The target is a NUDIX domain-containing protein from Clostridium.

Target sequence: MAKRRSKEVRVLSKLRARAIIPYEECILLIHRIREEQGAKLDYYVFPGGGVEDGENEEQCVIREVYEELGIDIKVCREIYRLRNNGEVEIFFLAEYIGGEIGTGNGAEFLCKDNGVYIPTIVPINKLKDIPLIDVVRDTLVSDLYRYKRFDCIKKREL

Starting nanobody (VHH) binder, numbered sequentially along its chain: QVQLQESGGGLVQPGGSLRLSCAASGFTFSNVYFGWFRQAPGKEREFVAASFSNSRPKNYADSVKGRFTISTDNAKNTVYLQMNSLNSGDTAVYYCAATSLEEVSRGSRSLFAYWGQGTQVTVSS

Here is the predicted structure of the unmutated complex.
Amino acid sequence: MAKRRSKEVRVLSKLRARAIIPYEECILLIHRIREEQGAKLDYYVFPGGGVEDGENEEQCVIREVYEELGIDIKVCREIYRLRNNGEVEIFFLAEYIGGEIGTGNGAEFLCKDNGVYIPTIVPINKLKDIPLIDVVRDTLVSDLYRYKRFDCIKKREL
Amino acid sequence: QVQLQESGGGLVQPGGSLRLSCAASGFTFSNVYFGWFRQAPGKEREFVAASFSNSRPKNYADSVKGRFTISTDNAKNTVYLQMNSLNSGDTAVYYCAATSLEEVSRGSRSLFAYWGQGTQVTVSS
Repeated sequence: MAKRRSKEVRVLSKLRARAIIPYEECILLIHRIREEQGAKLDYYVFPGGGVEDGENEEQCVIREVYEELGIDIKVCREIYRLRNNGEVEIFFLAEYIGGEIGTGNGAEFLCKDNGVYIPTIVPINKLKDIPLIDVVRDTLVSDLYRYKRFDCIKKREL
Repeated sequence: QVQLQESGGGLVQPGGSLRLSCAASGFTFSNVYFGWFRQAPGKEREFVAASFSNSRPKNYADSVKGRFTISTDNAKNTVYLQMNSLNSGDTAVYYCAATSLEEVSRGSRSLFAYWGQGTQVTVSS
């Protein structure tokens, strides 16, 4: 059992923030390629990361998007909130307002300790064809079908 | 709570076969990525095979390619490792490991978030 001392302490939440960034008929994602001892995984994530000391969730996602994509965004509003194992992940609808998208054509990528980050522009009609966190992807596709526009999507807990 | 439980290990003669099973519980399997690893005494843990539960790209270590086959049964939440043509170099504790798109999207440093307890395979004449 988690060892520990006091038993009724809930596992402390770790807070993460992600951006859903429309770009024409596409969205901006990060293509991840990771390898551990020969096991290789190729998947996509929404840009974002963990909230650090001294910042709030919106500041986090602005910082992370700049680090990962090289762009400035305006955070519009939270549209999804995902809870898992005491962690909370907030998905903000965000507007691309400036900067040059990372590689500009998908050819450049960042290398970090835990693998490769490749800025990628993905057509909305191809989202079902890629390995992307499916609860968020499928909800987004369904909401776009229902509400027709990103700015009309209603906030959901997932 | 996610749990992985291996079974099917044992003693086998060189040239023989074993089938390992790993029963998984506690998470959604639509996006699960499974791996098999092994560790012989005094050695570092090494990769054996990996696969998504819902797709066909499978990856094998060179030392087992053509002899071992990873497979899944999503209805039973189970991943298998069929091991044929076993030799003494295959003696190890075999571990099942898993992750998901949810876990890797959180950016954990280790690719595999969940590990089983291991099952011993011994190849001995």

All structures and effects on binding described here come from computation, not from experiment.

## Design 1

How does N31M+S110E compare with the starting nanobody, the initial reference?

The modelled interface deteriorates, and neither mutation is kept. In CDR1, Asn31 rests against the target's Asp134; methionine preserves that contact and adds a hydrogen bond through its backbone. Position 110 in CDR3 only grazes the target as either serine or glutamate. These contacts do not explain the decline.

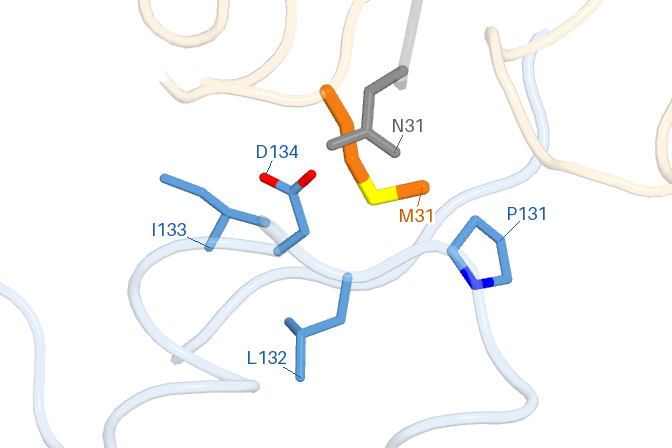
N31M near target residues Pro131 to Asp134, with the old side chain gray, the new one orange and the target's residues blue. Here and below, any dashes link polar atoms that lie close in one sampled model; only those that persist from model to model count as bonds in the text.

## Design 2

What does F29Y+T99V do to the complex?

The pair is predicted to stabilize it, and this design becomes the reference. Neither Phe29 in CDR1 nor Thr99 in CDR3 has a lasting contact with the target. After mutation, Tyr29 just brushes the target's Asn84, and Val99 still has no steady partner. The benefit may come from how the binder's loops are supported, but it cannot be assigned to either mutation.

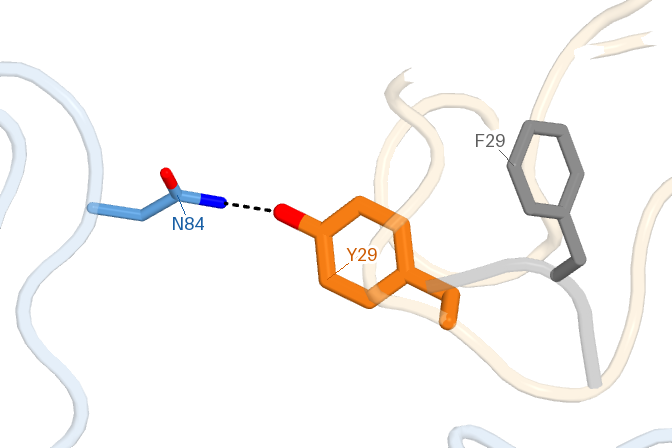
F29Y beside the target's Asn84.

## Design 3

What follows when V104I+G107S enlarges two CDR3 residues?

Predicted affinity decreases, so the reference stands. Val104 lies against the target's Leu41 and Tyr43, whereas isoleucine keeps only Tyr43. Binder position 107 remains marginal. Nearby, the binder's Ser110 gains a hydrogen bond to target Glu36, but its Ser108 loses a backbone hydrogen bond to target Arg34. The added bulk may disturb how the loop sits.

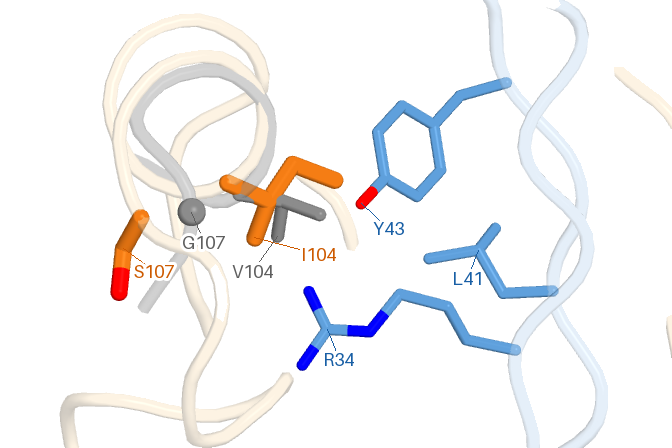
V104I+G107S with the target's Arg34, Leu41 and Tyr43.

## Design 4

Does removing a CDR1 hydroxyl with Y33F matter?

The mutation is predicted to be tolerated, with no clear change, and the reference keeps Tyr33. Phenylalanine gives up the hydrogen bond to the backbone of target Lys40 but still lies against Leu41. Elsewhere, binder Arg56 gains a salt bridge to target Asp42, and binder Phe112 takes over from Val104 against target Leu41. The hydroxyl appears dispensable, perhaps because other contacts compensate.

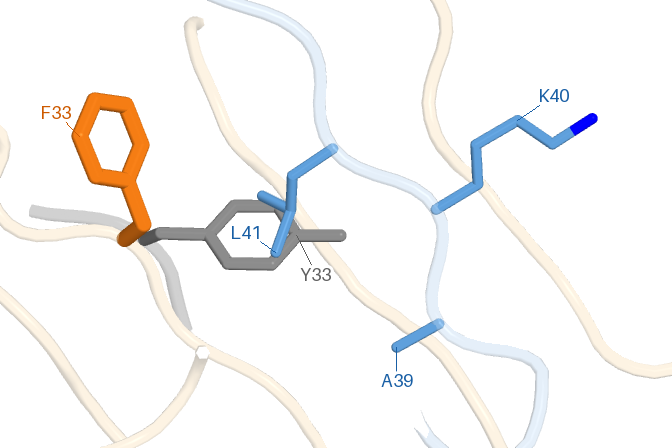
Y33F alongside target residues Ala39, Lys40 and Leu41.

## Design 5

How does the binder fare with L101Y+L111R in CDR3?

The pair is predicted to be severely damaging and is dropped. In the reference, Leu101 nestles among the target's Tyr43, Pro131, Leu132 and Ile133, while Leu111 lies across its Arg34, Glu36, Ala39 and Leu41. The mutant cannot be placed reliably on the target. A bulky ring and a charged side chain plausibly fit these leucine sites poorly, though their effects cannot be separated.

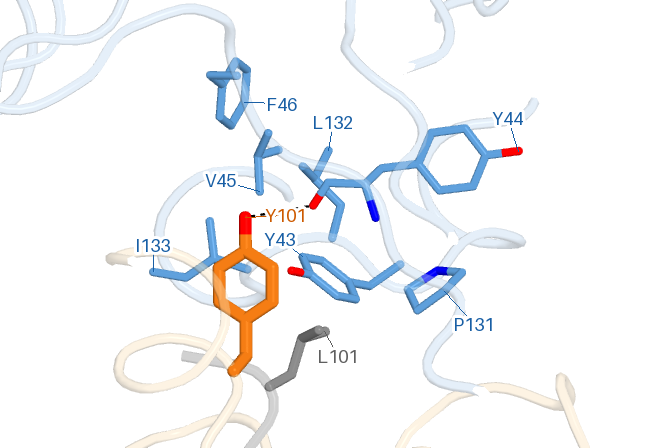
L101Y among target residues including Tyr43, Pro131, Leu132 and Ile133.

## Design 6

What happens when Y33L puts an aliphatic side chain in CDR1?

The modelled interface deteriorates, and Tyr33 stays. Leucine still touches the target's Leu41 but cannot hydrogen-bond to the Lys40 backbone. Binder Phe52 trades target Leu41 for Tyr43, and binder Asn59 settles against target Lys40. Since phenylalanine loses the same hydrogen bond at no clear cost, the aromatic ring is probably what matters at position 33.

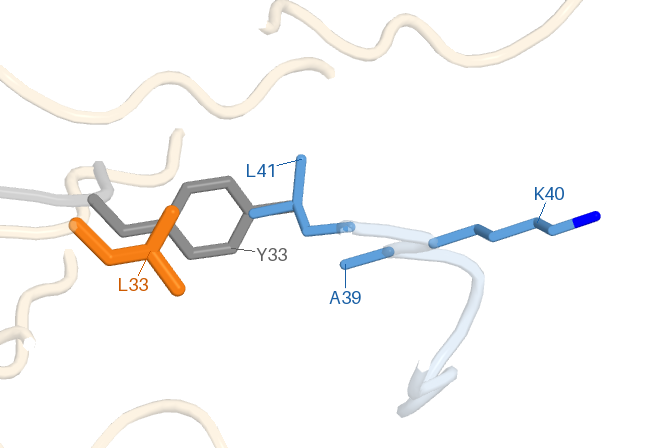
Y33L next to the target's Ala39, Lys40 and Leu41.

## Design 7

What is the effect of L101R+R106P in CDR3?

It is predicted to destabilize the complex and is not adopted. The binder docks differently: Arg101 leaves the leucine's hydrophobic site and forms salt bridges with the target's Glu87 and Glu89, close to the like charge of its Arg16. Pro106 meets target Phe109, giving up arginine's salt bridge to Glu87, backbone hydrogen bond to Arg16 and contact with Asn84. The new charge pairs apparently do not repay these losses.

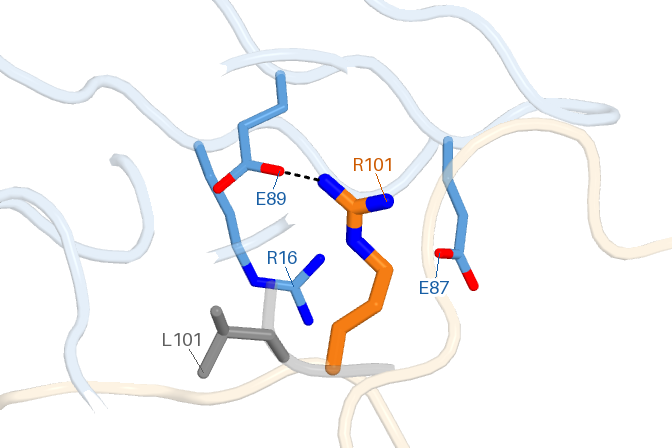
L101R with target Arg16, Glu87 and Glu89, the old binder superimposed on the new pose.

## Design 8

How does the interface respond to N59D+R109S?

Predicted affinity is about the same, and the reference is retained. Asn59 in CDR2 hydrogen-bonds to the backbone of target Lys40, and Arg109 in CDR3 uses its own backbone to bond with target Arg34. Their replacements make only glancing contacts in the same places, which suggests that neither bond is essential.

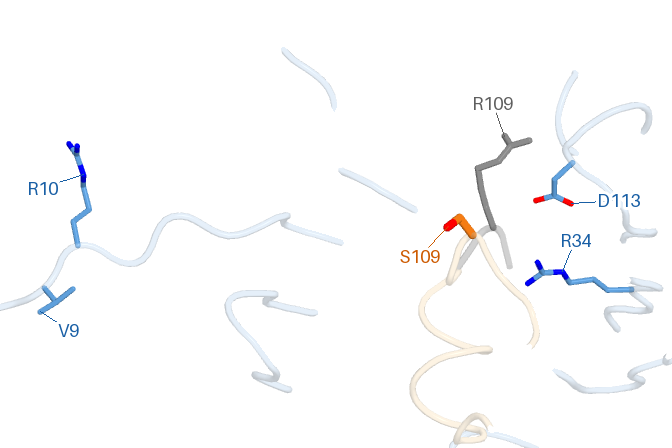
R109S with the target's Val9, Arg10, Arg34 and Asp113.

## Design 9

Where does L101E+S105G leave the design?

The modelled interface deteriorates sharply, and the pair is discarded. No dependable binding pose emerges, so the new contacts are unknown. Glutamate would bring a charge to Leu101's hydrophobic site by target Tyr43 and Ile133. Glycine could loosen CDR3 where the Ser105 backbone bonds to target Arg18. Either or both may be responsible.

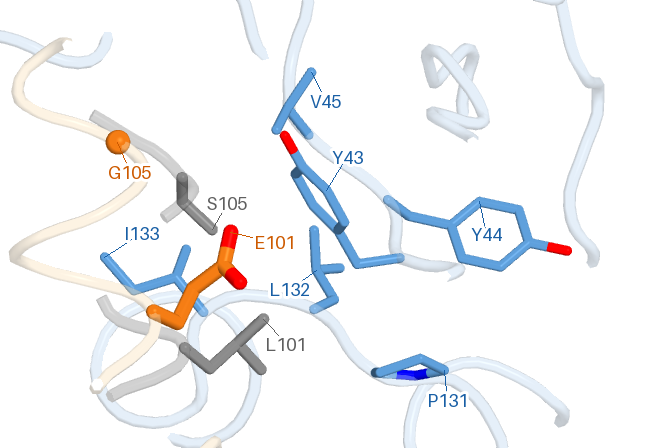
L101E+S105G overlaid on the earlier design's pose, near target residues Tyr43 to Val45 and Pro131 to Ile133.

## Design 10

What comes of shortening a CDR1 side chain with N31S?

Predicted affinity increases, and Ser31 joins Tyr29 and Val99 in the new reference. In the outgoing reference, Asn31 only skims the target's Asp134. Serine hydrogen-bonds to that aspartate through its backbone and its side chain. A small hydroxyl donor seems well matched to the position of the carboxylate.

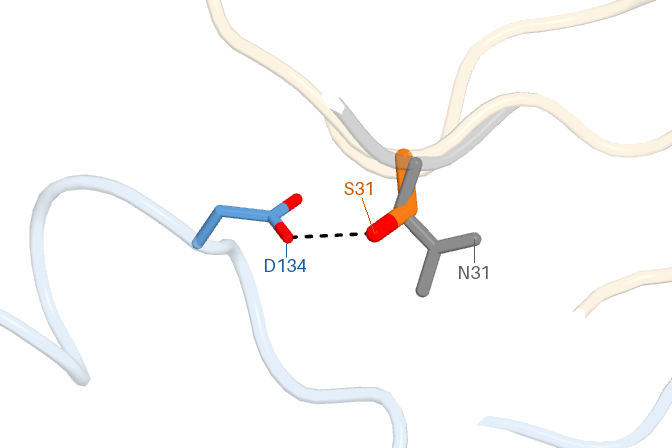
N31S beside the target's Asp134.

## Design 11

What if S31Y carries that hydroxyl on a ring?

The mutation is predicted to be damaging, so Ser31 remains. Tyrosine leans against target Asp134 but loses serine's hydrogen bonds, probably because its hydroxyl sits too far from the binder's backbone. Together with the methionine in design 1, this suggests that covering the aspartate is worth less than offering it a short polar partner.

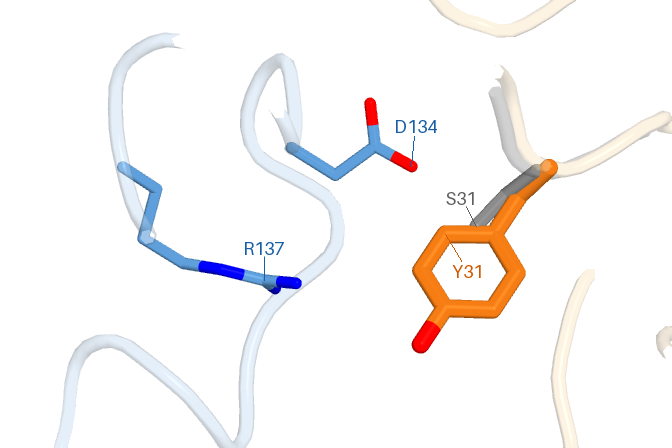
S31Y with target residues Asp134 and Arg137.

## Design 12

How does replacing two CDR3 serines through S105G+S108V turn out?

It is predicted to destabilize the complex greatly, and both serines stay. Their backbones hydrogen-bond to the target, Ser105 to Arg18 and Ser108 to Arg34. Gly105 retains only faint contacts and Val108 has no persistent ones, although the backbone of binder Val104 picks up target Arg34. The serines may maintain a loop shape that presents the backbone to these arginines.

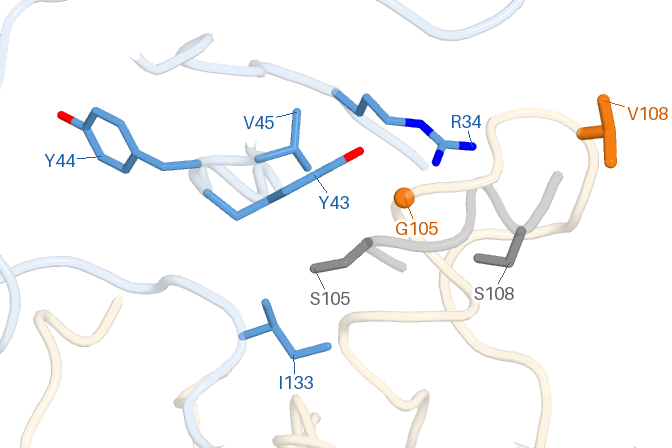
S105G+S108V near the target's Arg34, Tyr43, Val45 and Ile133.

## Design 13

What results from combining Y33L+L101K?

Predicted affinity decreases steeply, leaving the reference unchanged. Tyr33 normally covers target Leu41, and Leu101 fills the site formed by target Tyr43 and Pro131 to Ile133; the mutant has no trustworthy pose. Y33L alone is less harmful on an earlier reference, so a lysine at that hydrophobic site probably adds to the damage.

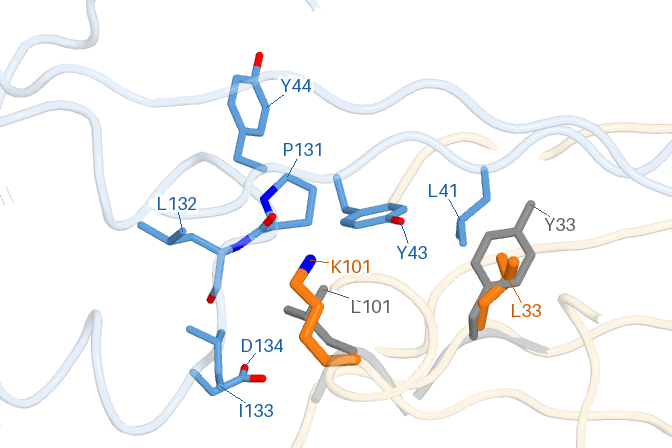
Y33L+L101K placed on the earlier design's pose, with target residues including Leu41, Tyr43 and Ile133.

## Design 14

How does V104E+L111A in CDR3 affect the model?

The modelled interface deteriorates, and the pair is set aside. Glu104 forms salt bridges with the target's Arg32 and Arg34 and still engages Tyr43. Ala111 touches only target Glu36, losing leucine's backbone bond there and its packing against Arg34 and Leu41.

The pose also shifts. Binder Tyr29, Ser31 and Tyr33 gain contacts with target Leu82, Ile133 and Tyr43, respectively, but Ser31 loses its hydrogen bonds to target Asp134, and binder Leu101 parts from target Pro131. The losses seem to outweigh the gains.

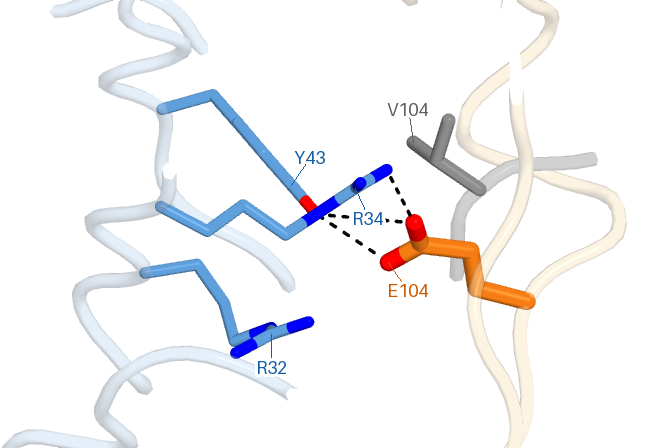
V104E with target Arg32, Arg34 and Tyr43, the old binder aligned to the new pose.

## Design 15

What does A50M+E102V bring?

The combination is predicted to be highly damaging and is not kept. In CDR3, Val102 still contacts target Ile133 but lacks glutamate's hydrogen bond to Asn84. Position 50 in CDR2 hardly reaches the target in either form. Binder Tyr33, Phe52 and Val104 lose interactions with target Leu41, Pro131 and Tyr43, respectively, while framework Arg45 gains a hydrogen bond to target Gln37. Methionine may crowd its neighbours, but the lost Asn84 bond could matter as well.

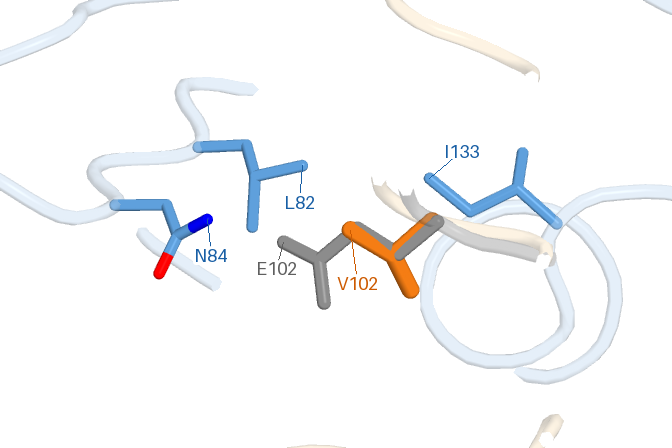
E102V among the target's Leu82, Asn84 and Ile133.

## Design 16

What does V104M do on its own?

Predicted affinity decreases, so Val104 is retained. Methionine keeps valine's packing and backbone hydrogen bond with target Tyr43 and also reaches Leu41. However, the backbones of binder Ser108 and Arg109 no longer bond to target Arg34. As in design 3, a larger residue here may unsettle the stretch of CDR3 that follows.

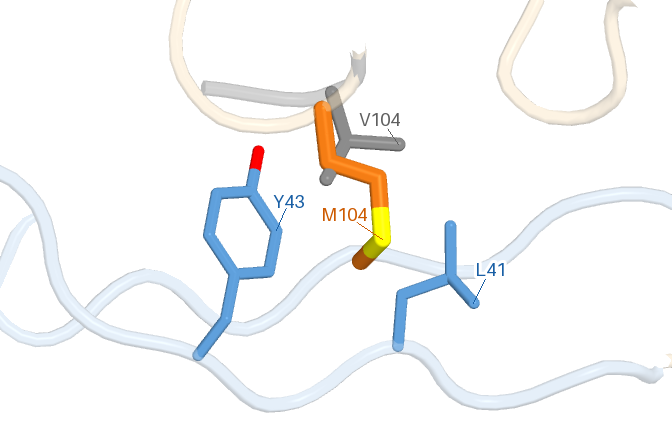
V104M beside target residues Leu41 and Tyr43.

## Design 17

How does V32I+P57G compare with the reference?

The pair is predicted to be advantageous and is carried forward. Neither position 32 in CDR1 nor position 57 in CDR2 makes sustained contact with the target, before or after, and binder Val104 loses its backbone hydrogen bond to target Tyr43. The contacts do not account for the gain; altered internal packing or loop flexibility is one possibility.

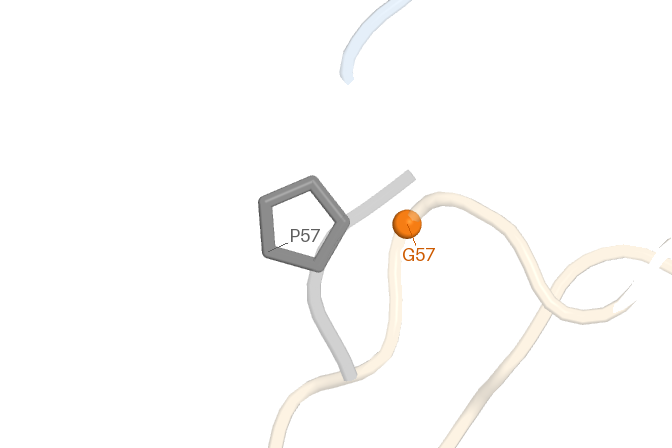
P57G, with no target residue near enough to be drawn.

## What the target wants from a binder

The best design overall carries F29Y+N31S+V32I+P57G+T99V. Its modelled interface improves greatly on the start and is predicted with confidence.

Final sequence: QVQLQESGGGLVQPGGSLRLSCAASGFTYSSIYFGWFRQAPGKEREFVAASFSNSRGKNYADSVKGRFTISTDNAKNTVYLQMNSLNSGDTAVYYCAAVSLEEVSRGSRSLFAYWGQGTQVTVSS

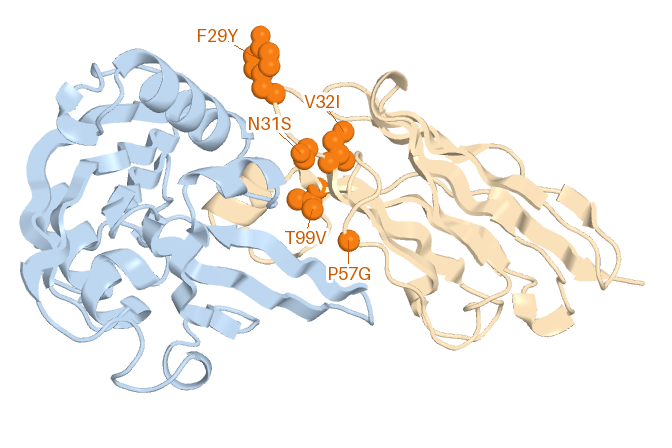
The whole final complex, with the target pale blue, the binder pale orange and side chains that differ from the start as orange spheres.

The predictions favor a hydrophobic core supplied largely by the binder's CDR3: leucine at 101 against target Tyr43 and Pro131 to Ile133, compact valine at 104 against Leu41 and Tyr43, and leucine at 111 along Arg34 to Glu36 and Leu41. The case for both leucines rests on paired mutations. Binder position 33 does best with an aromatic ring over target Leu41.

Around this core, they favor serine at binder position 31 for target Asp134, and serines at 105 and 108, whose backbones meet target Arg18 and Arg34. Binder Glu102 and Arg106, partners of target Asn84 and Glu87, also look worth keeping, though of these polar positions only 31 is varied alone. Further predicted gains come from loop residues with little or no target contact.

The models argue against charge or extra bulk at binder positions 101 and 104, against a charged or very small residue at 111, and against large side chains at 31. They also disfavor new salt bridges that come at the cost of the established pose.